Biochemist: Which surface does the binder cover? The target is a VapC family toxin from a Kiritimatiellia bacterium, and the binder is an 89-residue minibinder.

Target: MIAVLDASVAVEILLQRKHADLLGARVIDAEWVLVPSVYTSELCNVFWKYHMHSRQTMTREICEHLIAKGMALPDTVADDRELYREAFAMACACTSTVYDMMYLVLARRNSAHLLTMDRKLRKIASTHDVQVMQD

Starting binder: MESDESEKLREALEEFLKEARKKADDDDDDDDDKKPRKSRVTRLVIIMEIAKDNFELASAESGGSDSDDVVDAVEPRLEFYFFPFFNDR

Modelled complex:
């Protein structure tokens, strides 16, 4: 299968949280892992917040290492300049963010499964012929 | 440095990852320096290394002067990063 990886899933895996084993298995099974360009910024911003919350334990060096591992998960970073028109239209139609629609549009164009921790995004994806994580 | 079993587990994981990396490198259907799609073995190595690194981080934290502050800092709260993530999404 082809997978589109949301930053929330990457963080779940990187921090070995509750669903890390299941999500890791889905990534291992994927033939091709895609992300939109916004993934990079979101990943960095998540770990920047962890660093600012706890500088002594989530040090800059630890966060940089985790970000680098998160950047190793995808095969391809799709150019948001190829996605933005459709993503904007979808965001308007679904009352959702453009950021979330970048992931959905990328997944739909590639007949990919969308891996996300966001229940609202999974519901929208299901109504638009995009396969998601099991319930 | 806890027990013999903990050290043996870490060594076994390192041996496994070393062998898995050899298999990933011996592949296969890549004809470029840059692989456009990773093999399943390569993905397994990446995922297992993430788990290994996290295990080593948790062990170092709890080994010495662990406190509630340290556990809270390493164990990210969903509430903390979900709120900034989803405010305008």
């Amino acid at each position: 299968m082809i997978a589109v990886l949301d930053a929330s899933v990457a963080v779940e895996i990187l921090l070995q949280r509750k669903h890390a084993d299941l999500l890791g298995a889905r990534v291992i099974d994927a033939e091709w892992v895609l992300v939109p360009s916004v993934y990079t910024s979101e990943l960095c911003n998540v770990f920047w917040k962890y660093h600012m919350h706890s500088r002594q334990t989530m040090t800059r060096e630890i966060c940089e290492h985790l970000i680098a591992k998160g950047m190793a998960l995808p095969d391809t970073v799709a150019d948001d300049r190829e996605l933005y028109r459709e993503a904007f239209a979808m965001a308007c139609a679904c009352t959702s963010t453009v950021y979330d629609m970048m992931y959905l549009v990328l997944a739909r164009r590639n007949s990919a499964h969308l891996l996300t921790m966001d229940r609202k995004l999974r519901k929208i994806a299901s109504t638009h012929d995009v396969q998601v994580m099991q319930d | 440095m806890e027990s013999d079993e903990s050290e043996k587990l870490r060594e076994a994981l390192e041996e496994f990852l070393k062998e898995a990396r050899k298999k990933a490198d011996d592949d296969d259907d890549d004809d470029d320096d840059k692989k456009p799609r990773k093999s399943r073995v390569t993905r397994l190595v990446i995922i297992m290394e993430i788990a290994k690194d996290n295990f080593e981080l948790a062990s170092a934290e709890s080994g010495g002067s662990d406190s509630d502050d340290v556990v809270d800092a390493v164990e990210p709260r969903l509430e903390f990063y979900f709120f900034p993530f989803f405010n305008d999404r």

Structural biologist: A mostly helical patch, with a strand and loops alongside. All structures and binding changes here are predictions of how well each variant meets the target, not measurements. Each step is compared with the reference, the best design so far.

Biochemist: What does the binder replacement A51->I do?

Structural biologist: It is computed to be favorable and becomes the reference. The starting design has no reliable placement, whereas I51, in the binder's second helix, rests against target Q16. The larger side chain probably supplies packing that alanine cannot.

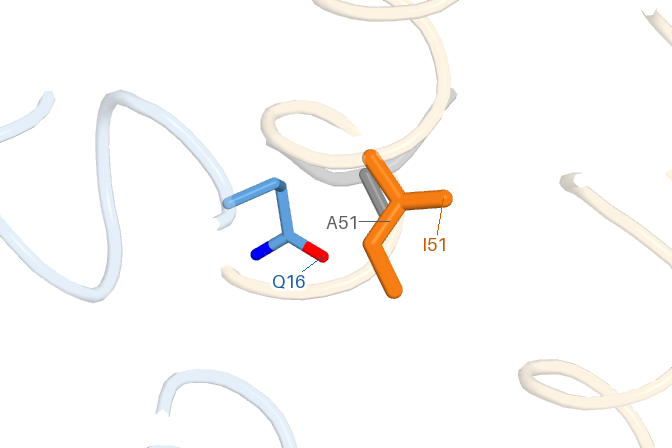
A51->I beside target Q16, with the old side chain gray, the new one orange and target residues blue. Here and below, any dashes link polar atoms that lie close in one sampled model; a bond that most other predictions lack is treated as absent in the text.

Biochemist: And P36->A with R77->K?

Structural biologist: The pair is computed to be neutral, so neither is kept. In the loop, P36 grazes target D75 and T76, while A36 meets target E31. In the third helix, K77 retains arginine's hydrogen bond to target Q16 and adds a salt bridge to target D21. Binder K38 loses hydrogen bonds, so gains and losses may cancel.

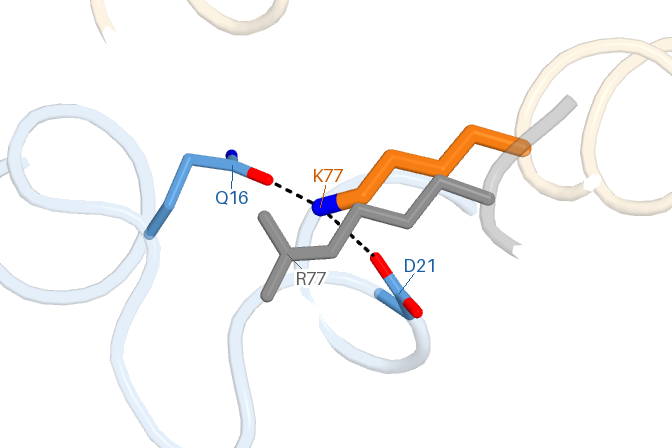
R77->K with target Q16 and D21.

Biochemist: What about R43->I with I50->V?

Structural biologist: That is computed to be strongly unfavorable. Both sit in the second helix. In the reference, R43 lies against target V27 and I28, hydrogen-bonds to the A30 backbone and pairs with D75, while I50 nestles against target I13, L14 and K69. The variant has no dependable pose. Lost polar bonds or reduced packing could be responsible.

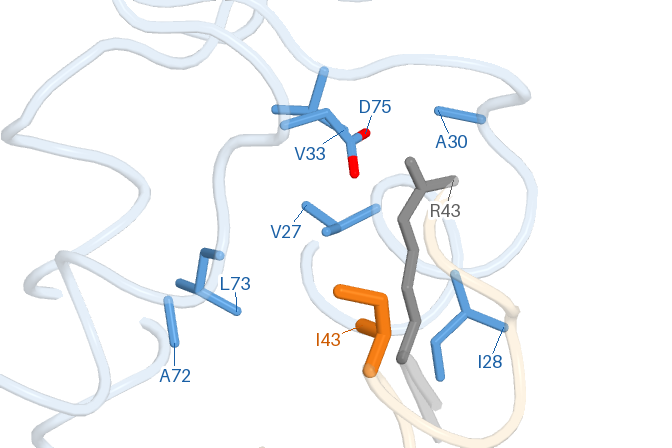
R43->I with target V27, I28, A30 and D75.

Biochemist: How does F83->N fare?

Structural biologist: It is computed to make no real difference, and the reference stands. Neither residue at this third-helix position keeps contact with the target, which probably explains the indifference.

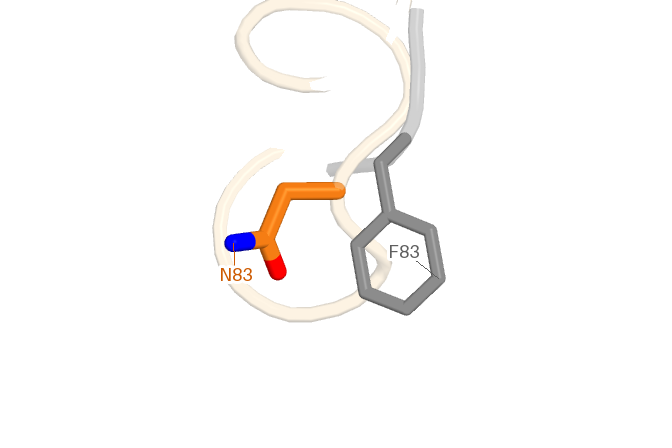
F83->N, with no target residue near enough to show.

Biochemist: And I50->F?

Structural biologist: This replacement is computed to be very unfavorable. Isoleucine's fit against target I13, L14 and K69 gives way to an uncertain placement. Phenylalanine is also hydrophobic, so the likely trouble is the ring's size and shape.

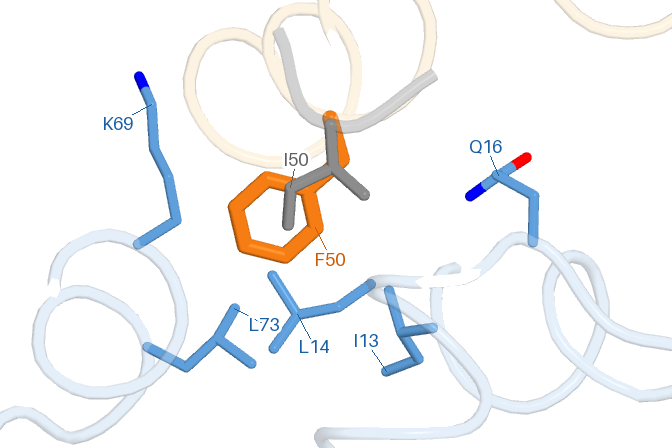
I50->F with target I13, L14 and K69.

Biochemist: What comes of R43->V with L44->W?

Structural biologist: Together they are computed to be highly unfavorable, with no convincing pose. Valine cannot make arginine's polar bonds, and tryptophan may crowd the spot where L44, also in the second helix, touches target I28. Their effects cannot be separated.

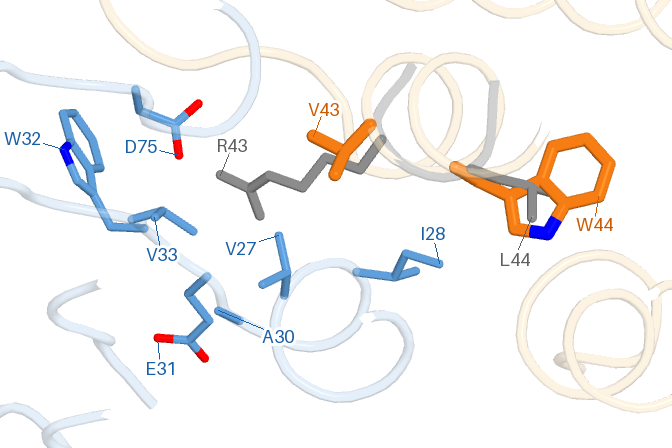
R43->V and L44->W with target V27, I28, A30 and D75.

Biochemist: And L44->A?

Structural biologist: It is computed to be unfavorable, and the binder's position becomes uncertain. Alanine is probably too short to replace leucine's hydrophobic contact with target I28.

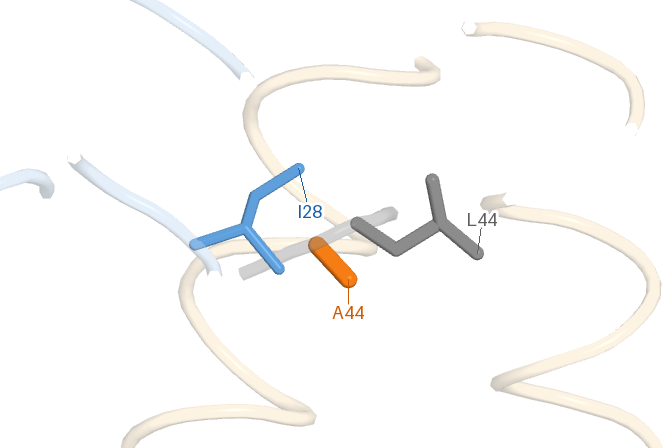
L44->A beside target I28.

Biochemist: What does R37->E do?

Structural biologist: The charge reversal is computed to be neutral and is not kept. R37, in the loop, leans on target W32, while E37 has no lasting partner. The binder shifts and K38 loses hydrogen bonds, but binder S39 takes up W32 and R40 bonds to the target D29 backbone, perhaps compensating.

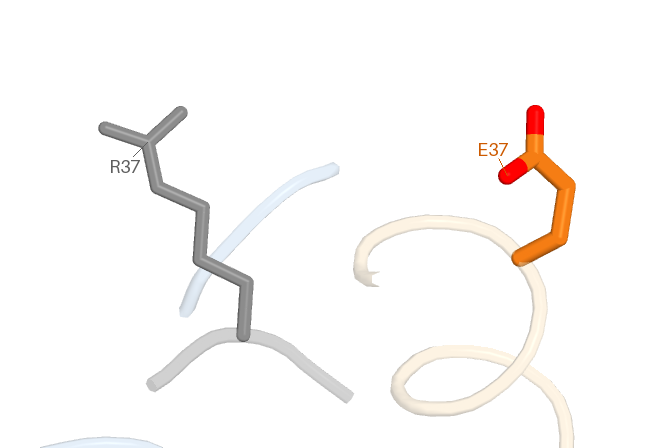
R37->E, with no target residue in range.

Biochemist: How about R40->A with R77->H?

Structural biologist: This combination is computed to be unfavorable, leaving no trustworthy pose. Alanine cannot form the salt bridge from R40, in the second helix, to target D29. Histidine may be too short to reach target Q16 as R77 does. Either could matter.

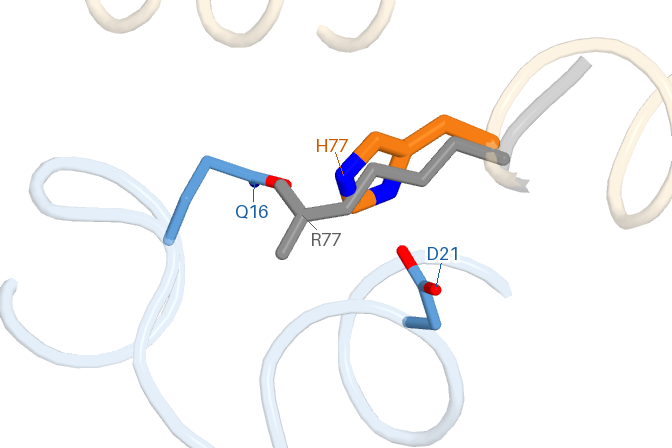
R77->H with target Q16 and D21.

Biochemist: And R43->K with R77->K?

Structural biologist: They are computed to be about even with the reference, which stays. K43 lacks the salt bridge to target D75, but still lies against target V27 and I28 and hydrogen-bonds to their backbones and that of A30. K77 again engages target Q16 and D21. A long, positive hydrogen-bond donor seems adequate at 43.

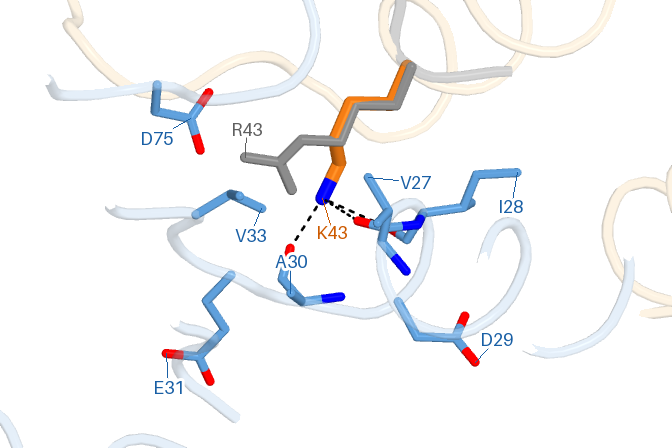
R43->K with target V27, I28, A30 and D75.

Biochemist: What happens with L44->M?

Structural biologist: That is computed to be neutral, so leucine remains. Methionine covers target I28 as leucine does. Given the alanine result, this site appears to need a hydrophobic side chain of roughly their size.

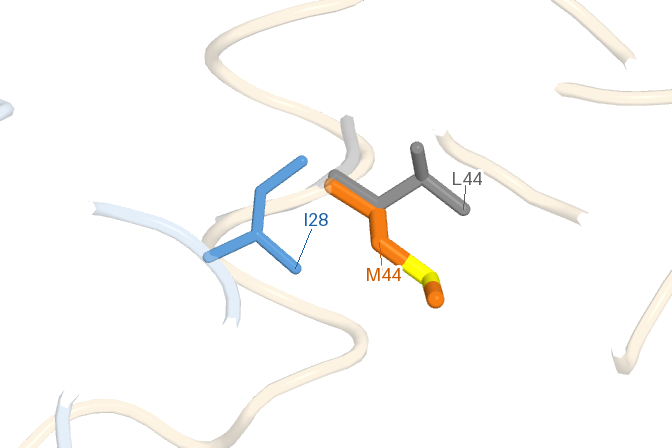
L44->M beside target I28.

Biochemist: And K23->L with P84->L?

Structural biologist: The pair is computed to be favorable, and both enter the reference. Position 23, in the first helix, stays clear of the target either way. P84 has no stable contact, but L84 reaches target A25, and removing proline may steady the third helix. Binder R77 and Y81 gain contacts with target D21, while I51 and N54 lose packing on target Q16 and L15. L84 is the likelier contributor, though it is not tested alone.

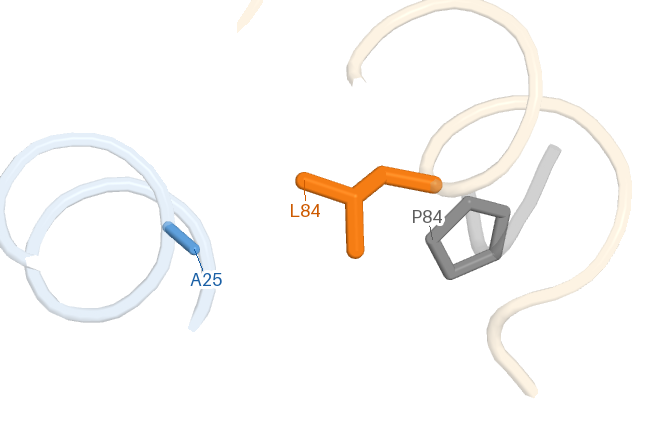
P84->L beside target A25.

Biochemist: What does P36->A do by itself?

Structural biologist: It is computed to change little and is set aside. A glancing contact with target D75 becomes one with target E31. Binder S39 gains contacts as R37 and K38 lose some, suggesting an adaptable loop.

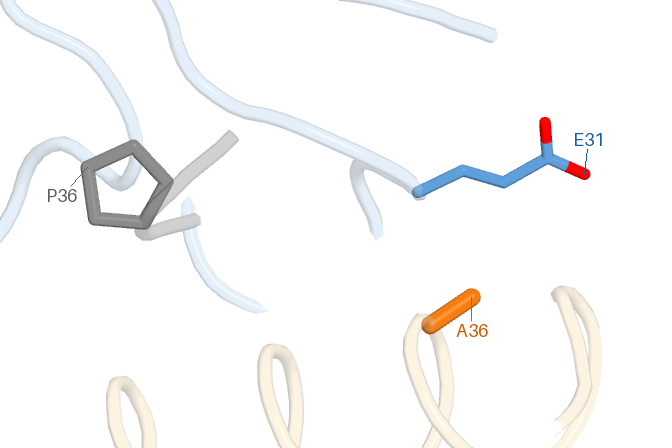
P36->A near target E31.

Biochemist: And K38->P?

Structural biologist: Proline there is computed to be unfavorable. K38 hydrogen-bonds to the backbone of target A72 and P74, and holds target D75 through a salt bridge and its own backbone. P38, with neither charge nor backbone NH, keeps none of this. Since K38 sheds hydrogen bonds in neutral steps too, the lost charge or proline's rigidity may matter more.

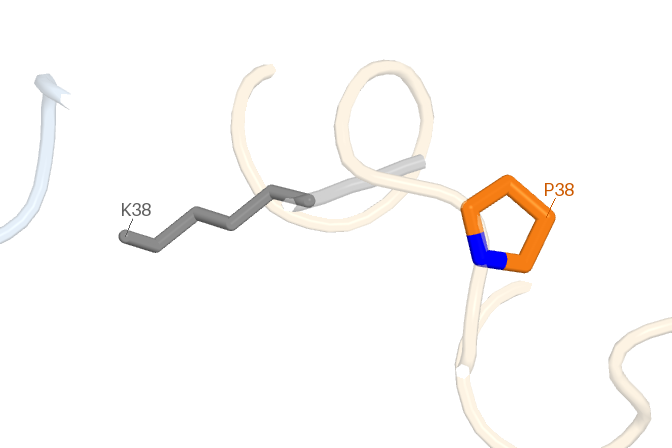
K38->P, with no target residue close enough to draw.

Biochemist: How does R37->D fare?

Structural biologist: Like glutamate, it is computed to be neutral and is not adopted. D37 gives up target W32, binder S39 takes over, and K38 again loses hydrogen bonds. Arginine looks dispensable here.

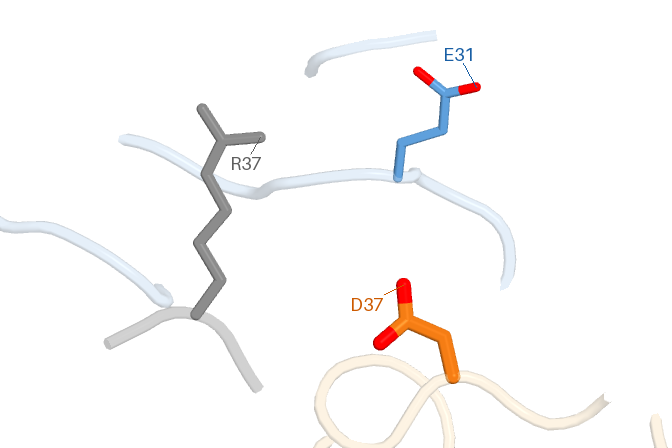
R37->D near target E31.

Biochemist: What about R37->M with R43->N?

Structural biologist: This step is computed to be sharply unfavorable, with no credible pose. In the reference, R37 touches target W32, and R43 contacts target I28, V33, A30 and D75. Because 37 tolerates other replacements, suspicion falls on the short, uncharged N43, though that remains an inference.

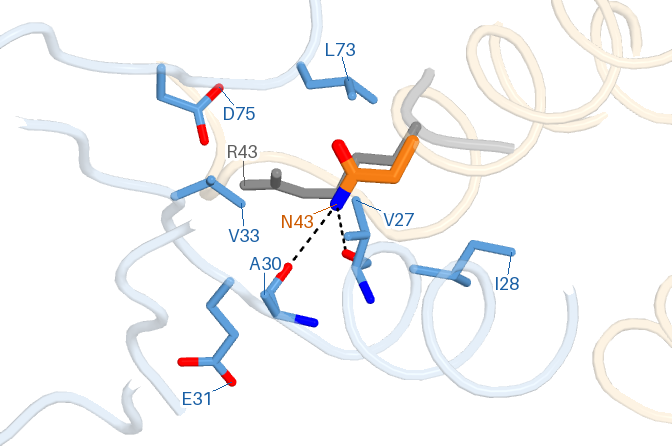
R43->N with target I28, A30, V33 and D75.

Biochemist: And R77->K by itself?

Structural biologist: It is computed to be strongly favorable and becomes the reference. Lysine keeps arginine's hydrogen bond to target Q16 and salt bridge to target D21. Binder I51 and N54 regain their packing, and Y81 bonds to the D21 backbone. The slimmer side chain may let both helices settle, but the contacts do not fully explain so large a gain. Its neutral showings involve partner replacements and an earlier reference, so context seems important.

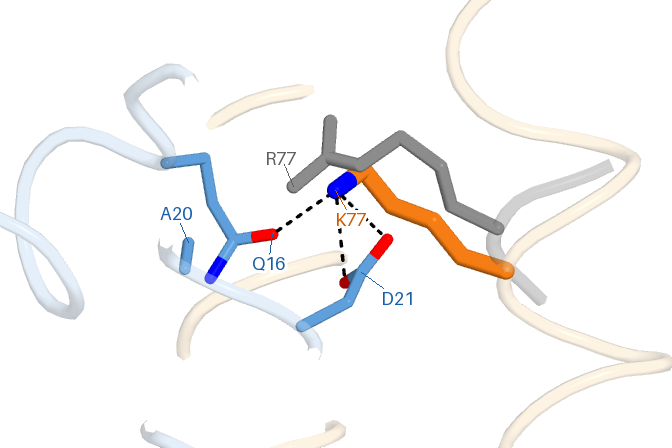
R77->K with target Q16, A20 and D21.

Biochemist: Which design is best overall?

Structural biologist: The one carrying K23->L, A51->I, R77->K and P84->L. It is computed to be far more favorable than the start, with a confidently predicted interface.

Final binder: MESDESEKLREALEEFLKEARKLADDDDDDDDDKKPRKSRVTRLVIIMEIIKDNFELASAESGGSDSDDVVDAVEPKLEFYFFLFFNDR

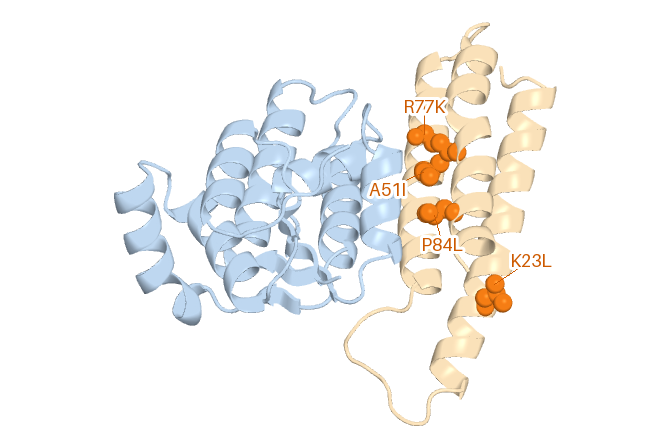
The final complex, with the target pale blue, the binder pale orange and side chains that differ from the start as orange spheres.

Biochemist: So what does this target want from a binder?

Structural biologist: The predictions favor fitted hydrophobic side chains: isoleucine at 50 against target I13, L14 and K69, isoleucine at 51 against target Q16, leucine or methionine at 44 against target I28, and probably leucine at 84 against target A25 and I28.

Around these, they favor long positive side chains: lysine at 77 for target Q16 and D21, lysine at 38 for target D75, arginine or lysine at 43 for the backbone around target A30, and perhaps arginine at 40 for target D29. The evidence for 40, 43 and 84 comes only from paired replacements.

Binder positions 36, 37 and 83 appear tolerant. The predictions argue against phenylalanine at 50, alanine at 44, proline at 38 and, less directly, short uncharged residues at 43.